Scientist: The target is a DUF2969 domain-containing protein from Vagococcus: MKKNKSVEVELNEVTVQRNGEMVTIYQLTSGKTVIGEITELSENKFQVSSGTSFNLFTKSIDSGCEELLRYWNLTN

The starting design is a minibinder of 69 residues: NPEEKEAEVEIDAESEEEILSKIKGADFVRVKIKDSSESIRKVKRLLKGFNLFFVRSEDSFWVIAERIN

The two are predicted to dock like this:
């Protein structure tokens, strides 16, 4: 029987200034490790990134978390 | 992955029969859950076939579950 894993992660909201605009970013972390970020571009458009090689768009924060966790689980 | 099947369950509001039926064919499950020891134990018991990611934000707590292949 394969053993499942149980991981606690935190999603922290940070507002930063980019190109003169205030931008909301959600950072997904496990302990001190940053899994990735979700940047709010508009109400239904979020840019999801991890490092330089993983980047896509989703329509919600929840979907962004799923994509980051899917990516992270495949590479760890 | 457009071929992955997703489900959403409410651990503290739906019956165990409803939950098990909804996750039977799902590859990913979004779980609405109370932040309590009892509810956390329940999701671990019912979703034994899944990797569980307990997501916490300032105002929310939920679980993302990925089926173990």
């Amino acid at each position: 029987m394969k053993k499942n894993k149980s991981v606690e992660v935190e999603l922290n909201e940070v507002t930063v200034q980019r190109n003169g605009e205030m931008v909301t970013i959600y950072q997904l972390t496990s302990g001190k490790t940053v899994i990735g970020e979700i940047t709010e571009l508009s109400e239904n458009k979020f840019q999801v990134s991890s490092g330089t090689s993983f980047n896509l768009f989703t329509k919600s924060i929840d979907s962004g978390c799923e994509e980051l966790l899917r990516y992270w689980n495949l590479t760890n | 992955n457009p071929e992955e099947k997703e489900a959403e369950v409410e651990i503290d509001a739906e019956s165990e029969e409803e939950i098990l039926s909804k996750i039977k064919g799902a590859d990913f499950v979004r779980v609405k859950i109370k932040d309590s020891s009892e509810s956390i134990r329940k999701v671990k018991r019912l979703l034994k076939g899944f990797n569980l990611f307990f997501v916490r934000s300032e105002d929310s707590f939920w679980v993302i579950a990925e089926r173990i292949n």

How does it sit on the target?

Colleague: All the structures and outcomes we discuss are computed predictions, not measurements. The binder's third strand pairs with a target strand, with backbone hydrogen bonds joining binder L52, F54 and R56 to target K5, V7, V9 and L11. Binder F53 nestles among target V7, L69, W72 and N73. Binder F28, R30 and I64 lie against the target helix, where salt bridges link binder E4 to target R70 and binder R30 to target E66. This design is our initial baseline.

Scientist: What happens with F28Y+R30N+E58W+W62Y in the binder?

Colleague: That mutant is predicted to bind far worse. Binder N30 has a hydrogen bond to target E66 in place of the salt bridge, and binder E4 loses its bridge to target R70. Binder Y62 gives up the tryptophan's packing against target L11. Binder Y28 still meets target R70, and W58 reaches target Y26 and I61, but evidently that does not compensate. No single mutation can be blamed.

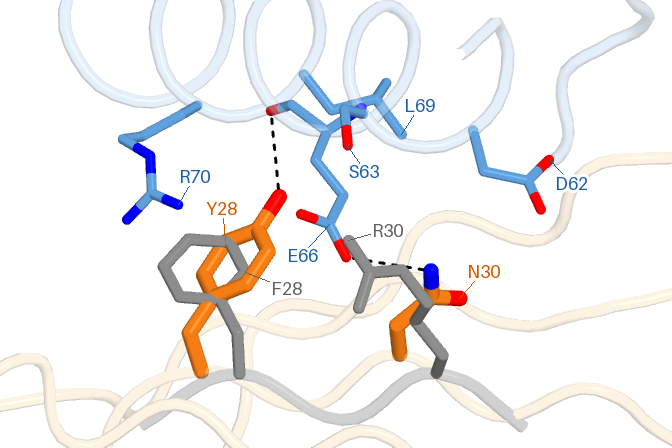
Binder F28Y+R30N near target D62, S63, E66, L69 and R70, with old side chains gray, new ones orange and target residues blue. Here and below, any dashes link polar atoms that lie close in one sampled model; some don't hold up in repeat predictions, and the text doesn't count them.

Scientist: What about E4P, in the loop near the binder's N-terminus?

Colleague: It is predicted to be tolerated, leaving the baseline unchanged. Proline rests against target R70 where glutamate forms a salt bridge, which suggests that this charge pair is dispensable.

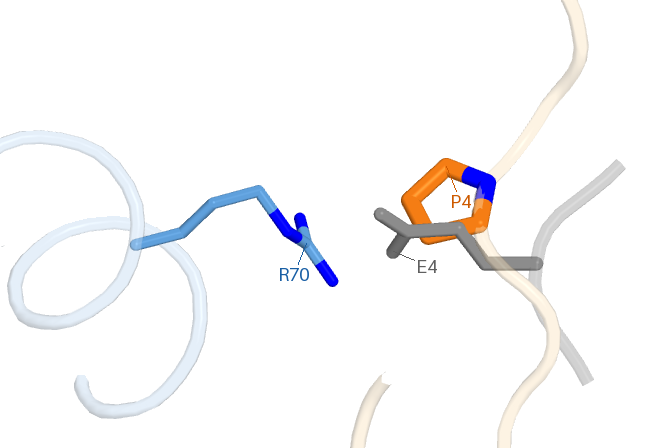
Binder E4P beside target R70.

Scientist: And F50K, at the start of the third strand?

Colleague: This is predicted to be severely damaging. Binder F50 makes a backbone hydrogen bond to target N4, but the mutant cannot be placed reliably, so its contacts are unknown. Lysine could make the same backbone bond, so the ring may matter for holding the binder's own strand in shape.

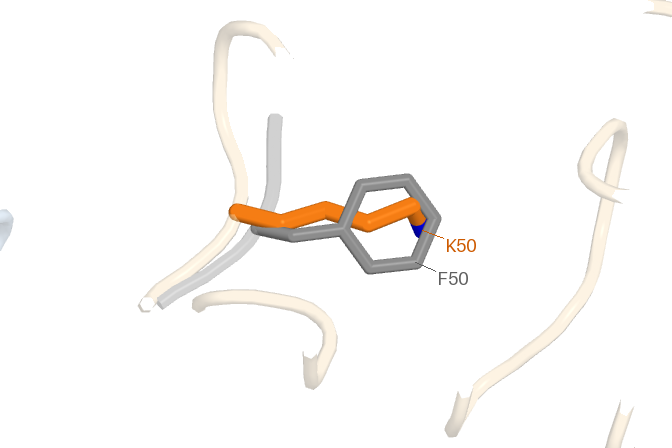
Binder F50K, with no target residue near enough to draw.

Scientist: How does E58D fare, in the loop after that strand?

Colleague: Predicted binding is essentially unchanged. Binder E58 only grazes target L11, and the shorter aspartate keeps the charge while making no lasting contact. There seems to be little packing to lose.

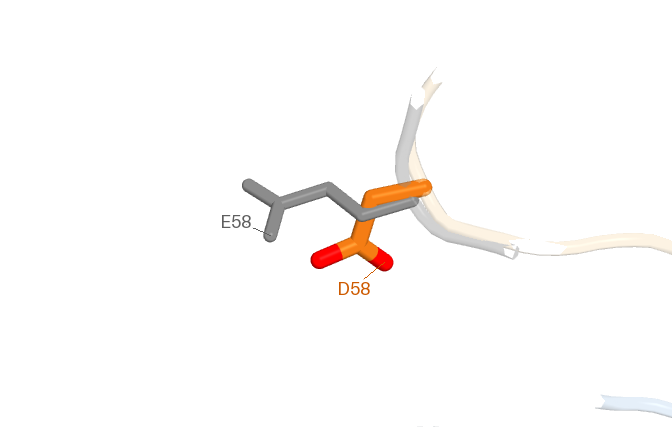
Binder E58D, with no target residue in drawing range.

Scientist: What does E4K+K48R+F54M+V55H do?

Colleague: The modelled interface deteriorates. Binder H55 spreads from target V9 to E10 and L11, while binder R56 loses its backbone bonds to target V9 and L11. Binder M54 keeps its strand pairing but lacks the ring's contact with target S6 and E8. Binder K4 touches target R70 without a salt bridge, and binder R48 gains a backbone bond to target N4. The frayed strand pairing is a plausible cause, though I cannot assign it to one mutation.

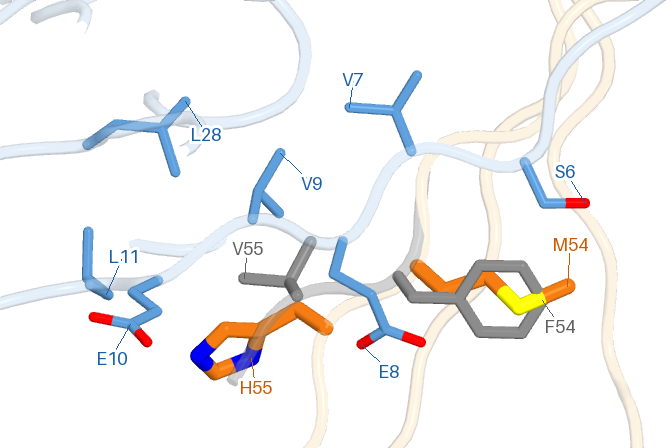
Binder F54M+V55H alongside target S6 through L11 and L28.

Scientist: And the combination E6D+F50L+N51S+F54I?

Colleague: It is predicted to impair binding greatly, and no dependable arrangement of the complex emerges. In the baseline, binder E6 sits near the like charge of target E66, while binder F50, N51 and F54 line the target from N4 to V9. Losing F50 again is suggestive, but the other mutations could contribute too.

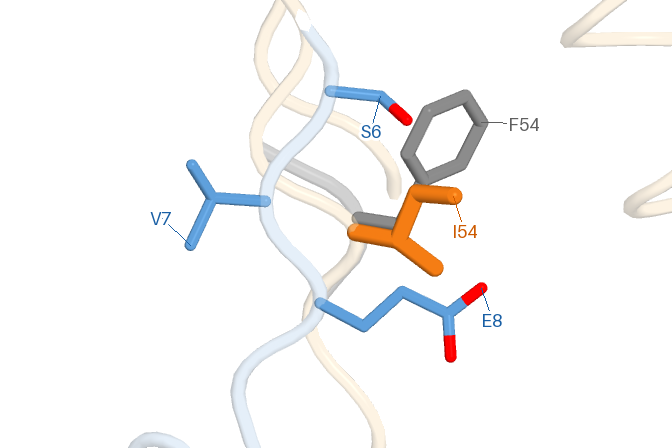
Binder F54I with target S6, V7 and E8.

Scientist: What if R30E reverses the charge on the second strand?

Colleague: The reversal is predicted to be tolerated, though the baseline keeps arginine. The salt bridge to target E66 disappears, and binder E30 sits near the negative charges of target D62 and E66. Repulsion would be expected, so the contacts do not explain this result.

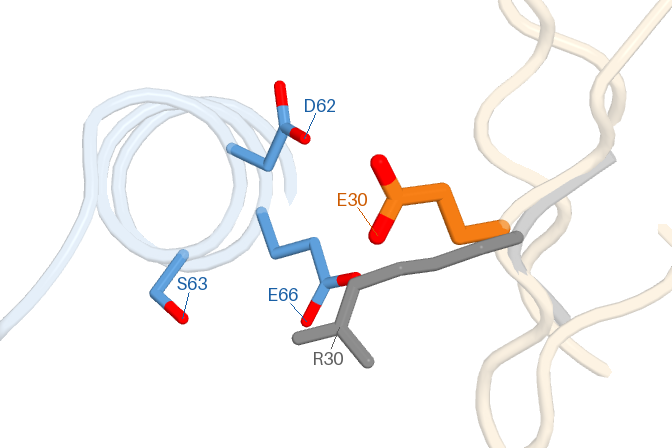
Binder R30E facing target D62, S63 and E66.

Scientist: And the opposite reversal in the loop, E58K?

Colleague: This mutant is predicted to bind better and becomes the baseline. Lysine, like glutamate, merely brushes target L11, so no new contact accounts for the gain. A longer-range attraction to the target's acidic residues is possible, and would fit the lack of change with E58D.

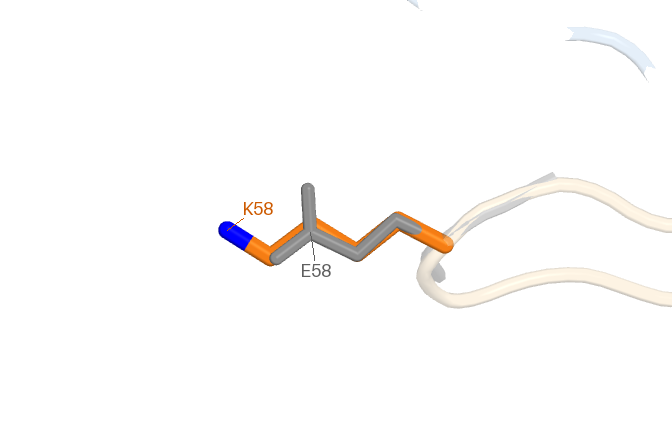
Binder E58K, with no target residue close enough to show.

Scientist: With K58 in place, what does N51D do on the third strand?

Colleague: It is predicted to stabilize the complex greatly, and it joins the baseline. Aspartate keeps asparagine's contact with target K5, including the hydrogen bond to its backbone, and adds packing and a hydrogen bond with target N73. It may help by tying the target's strand and helix to one binder residue, with a negative charge that suits the neighboring lysine.

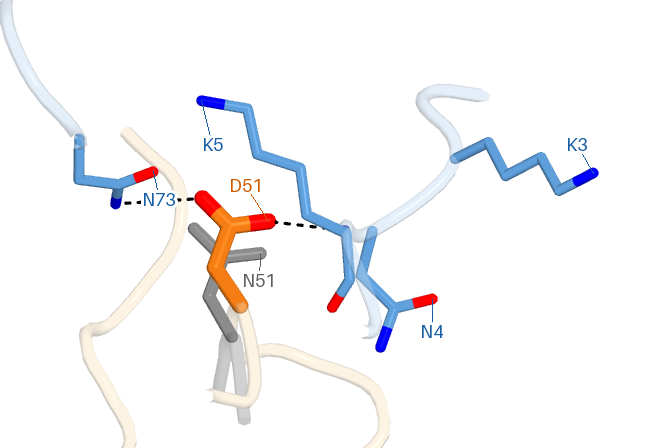
Binder N51D among target K3, N4, K5 and N73.

Scientist: How about F28L+V55I+I64V+E66L, across the binder's sheet?

Colleague: The modelled interface improves, and all four mutations carry forward. Binder L66 settles against target L69, R70 and N73, which the glutamate only skims. Binder I55 keeps target V9 and trades target C65 for L69. The smaller binder L28 and V64 retain their partners on the helix. Against that, binder F54 leaves target E8, and binder E6 approaches the like-charged target E66. A better hydrophobic fit around target L69 may explain the gain, but the credit belongs to the set.

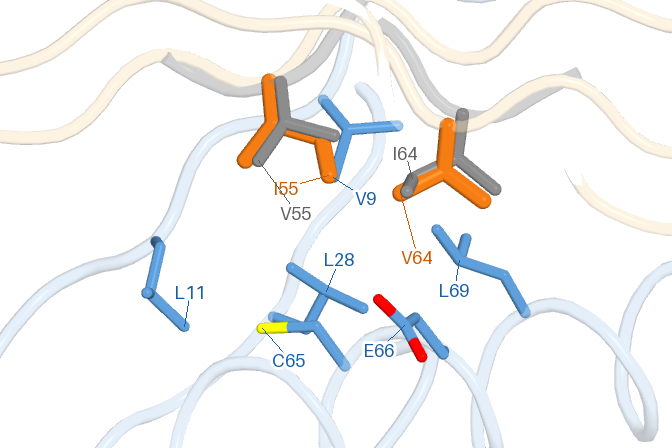
Binder V55I+I64V with target V9, L11, L28, C65, E66 and L69.

Scientist: What comes of K48Y, in the loop before the third strand?

Colleague: It is predicted to bind about as well as the baseline and is not kept. Lysine's faint contact with target N4 becomes a backbone hydrogen bond, which needs no aromatic ring and apparently adds little.

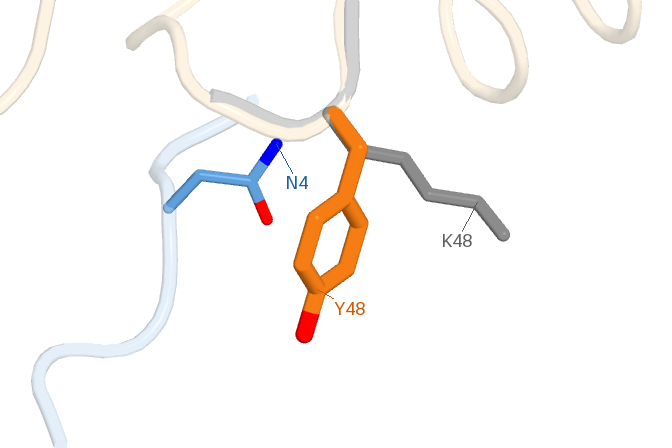
Binder K48Y next to target N4.

Scientist: And S57M, just past the other end of that strand?

Colleague: The modelled interface holds level, so serine stays. Methionine lies against target L11 and Y26, whereas serine hardly reaches L11, but binder I55 loses touch with target L69. The gain and loss may cancel.

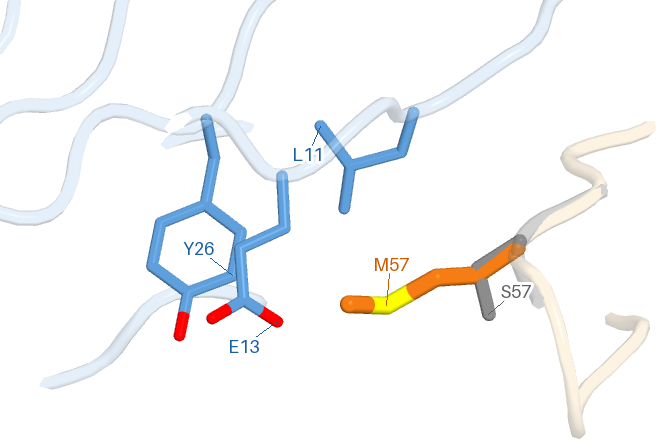
Binder S57M near target L11, E13 and Y26.

Scientist: What about F53L, in the middle of the strand?

Colleague: That is predicted to destabilize the complex. Phenylalanine spans target V7, L69, W72 and N73, while leucine reaches only L69. Binder V64 also loses target E66, and binder L66 loses target L69, although binder F54 regains target E8. Leucine is hydrophobic too, so the ring's size and flat shape probably matter for filling the space between the target's strand and helix.

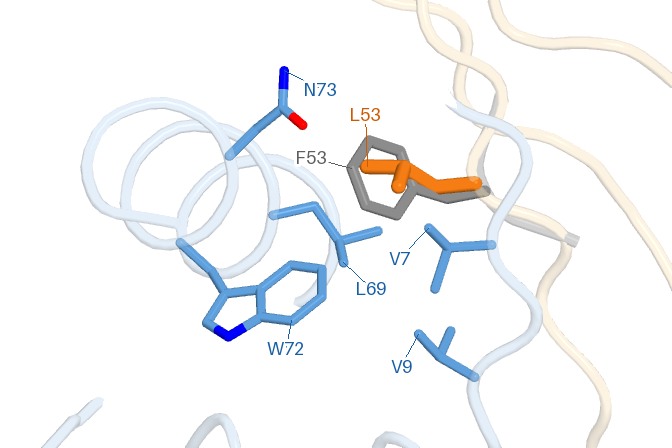
Binder F53L amid target V7, V9, L69, W72 and N73.

Scientist: How does E4P+K42R+F54W+S57G compare with the baseline?

Colleague: The set is predicted to be tolerated, without displacing the baseline. Binder W54 preserves the strand pairing, hydrogen bonds to target S6 and leans on target E8, while binder W62 picks up target D62 and C65. Binder P4 forfeits the bridge to target R70, and binder V64 slips off target E66. Binder R42, on the second helix, has no consistent target contact, and binder G57 remains marginal at target L11. These shifts may offset each other or simply matter little.

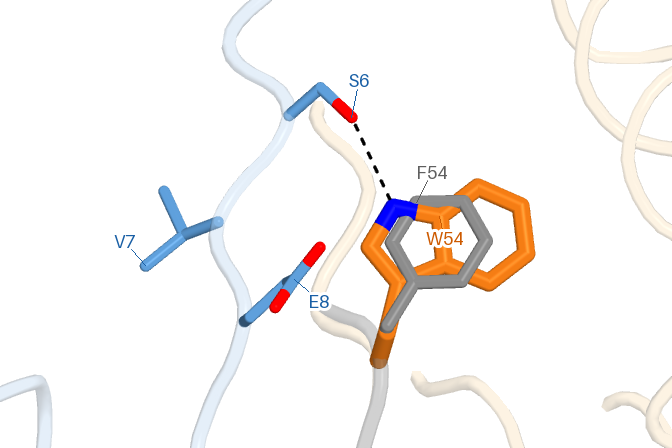
Binder F54W beside target S6, V7 and E8.

Scientist: What is the effect of K48A?

Colleague: Predicted binding stays about the same, and lysine remains. Alanine has the same glancing contact with target N4. Together with K48Y, this suggests that the target asks little of this side chain.

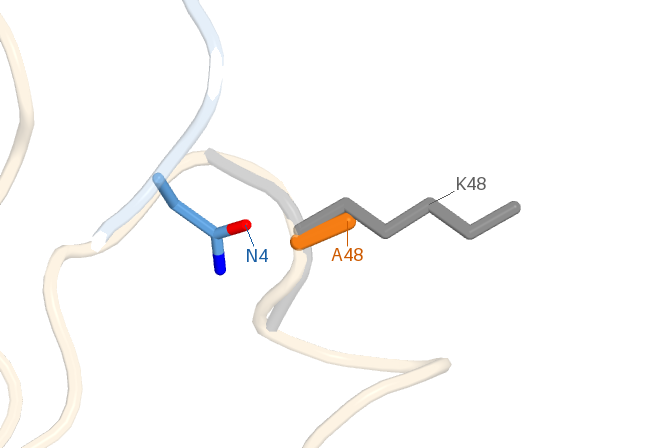
Binder K48A near target N4.

Scientist: And I55Y, back on the third strand?

Colleague: This mutant is predicted to bind much worse. Tyrosine keeps target V9 but exchanges target L69 for L28 and C65. Binder R56 loses its backbone bond to target L11, and binder R30 and V64 both lose packing against target E66. The bulky ring probably wedges the surfaces apart. The earlier mutant containing V55H also loses strand pairing here, which fits that reading.

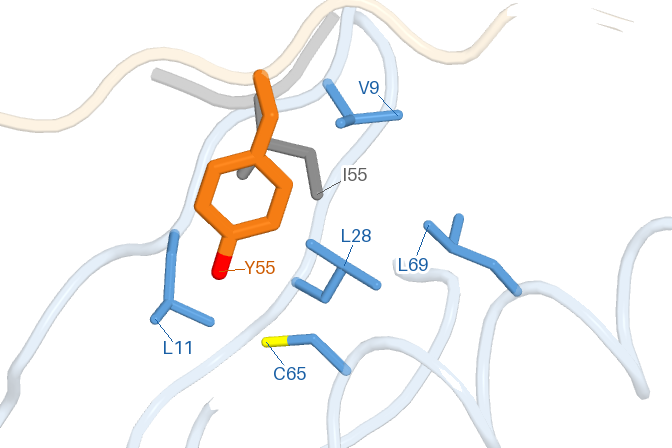
Binder I55Y among target V9, L11, L28, C65 and L69.

Scientist: What does I68L do, near the binder's C-terminus?

Colleague: It is predicted to be neutral, so isoleucine stays. Both isomers rest against target K2 and N4, suggesting that this loop contact is indifferent to where the side chain branches.

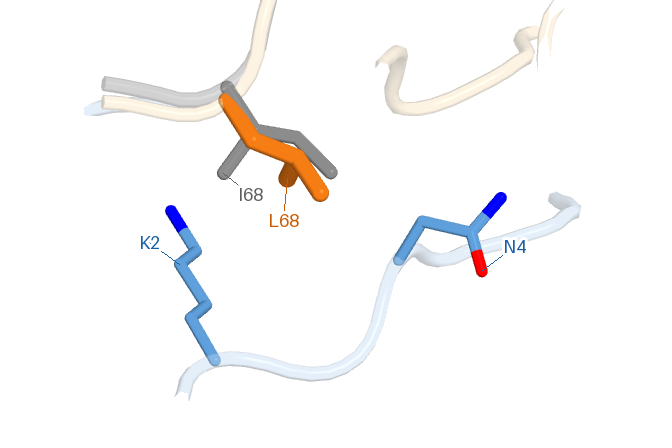
Binder I68L with target K2 and N4.

Scientist: Which design comes out best overall?

Colleague: The one carrying F28L+N51D+V55I+E58K+I64V+E66L, which is predicted to bind far better than the start and has a confidently modelled interface. Its sequence is: NPEEKEAEVEIDAESEEEILSKIKGADLVRVKIKDSSESIRKVKRLLKGFDLFFIRSKDSFWVVALRIN

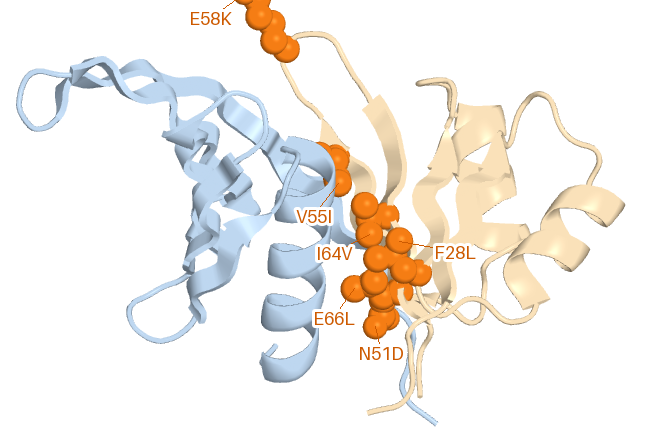
The whole final complex, with the target pale blue, the binder pale orange and side chains that differ from the start as orange spheres.

Scientist: So what does this target want from a binder?

Colleague: The predictions favor an unbroken strand pairing, from binder L52, F54 and R56 to the target stretch between K5 and L11, backed by hydrophobic side chains that fit against the target helix. That means phenylalanine at binder position 53 and a compact branched residue such as isoleucine at 55. Aliphatic residues at binder positions 28, 64 and 66 are favored as a group with that isoleucine.

They also favor aspartate at binder position 51, which in the final model hydrogen bonds to target N73 and forms a salt bridge with target K5. Lysine is preferred at binder position 58, for reasons the contacts leave open. Binder positions 4, 30, 48, 57 and 68 look more permissive, and extra contacts in the loops do not by themselves improve predicted binding. The changes to avoid, on these predictions, are replacing binder F50, shrinking binder F53, and putting a bulky ring at binder position 55, where it appears to disrupt the strand pairing.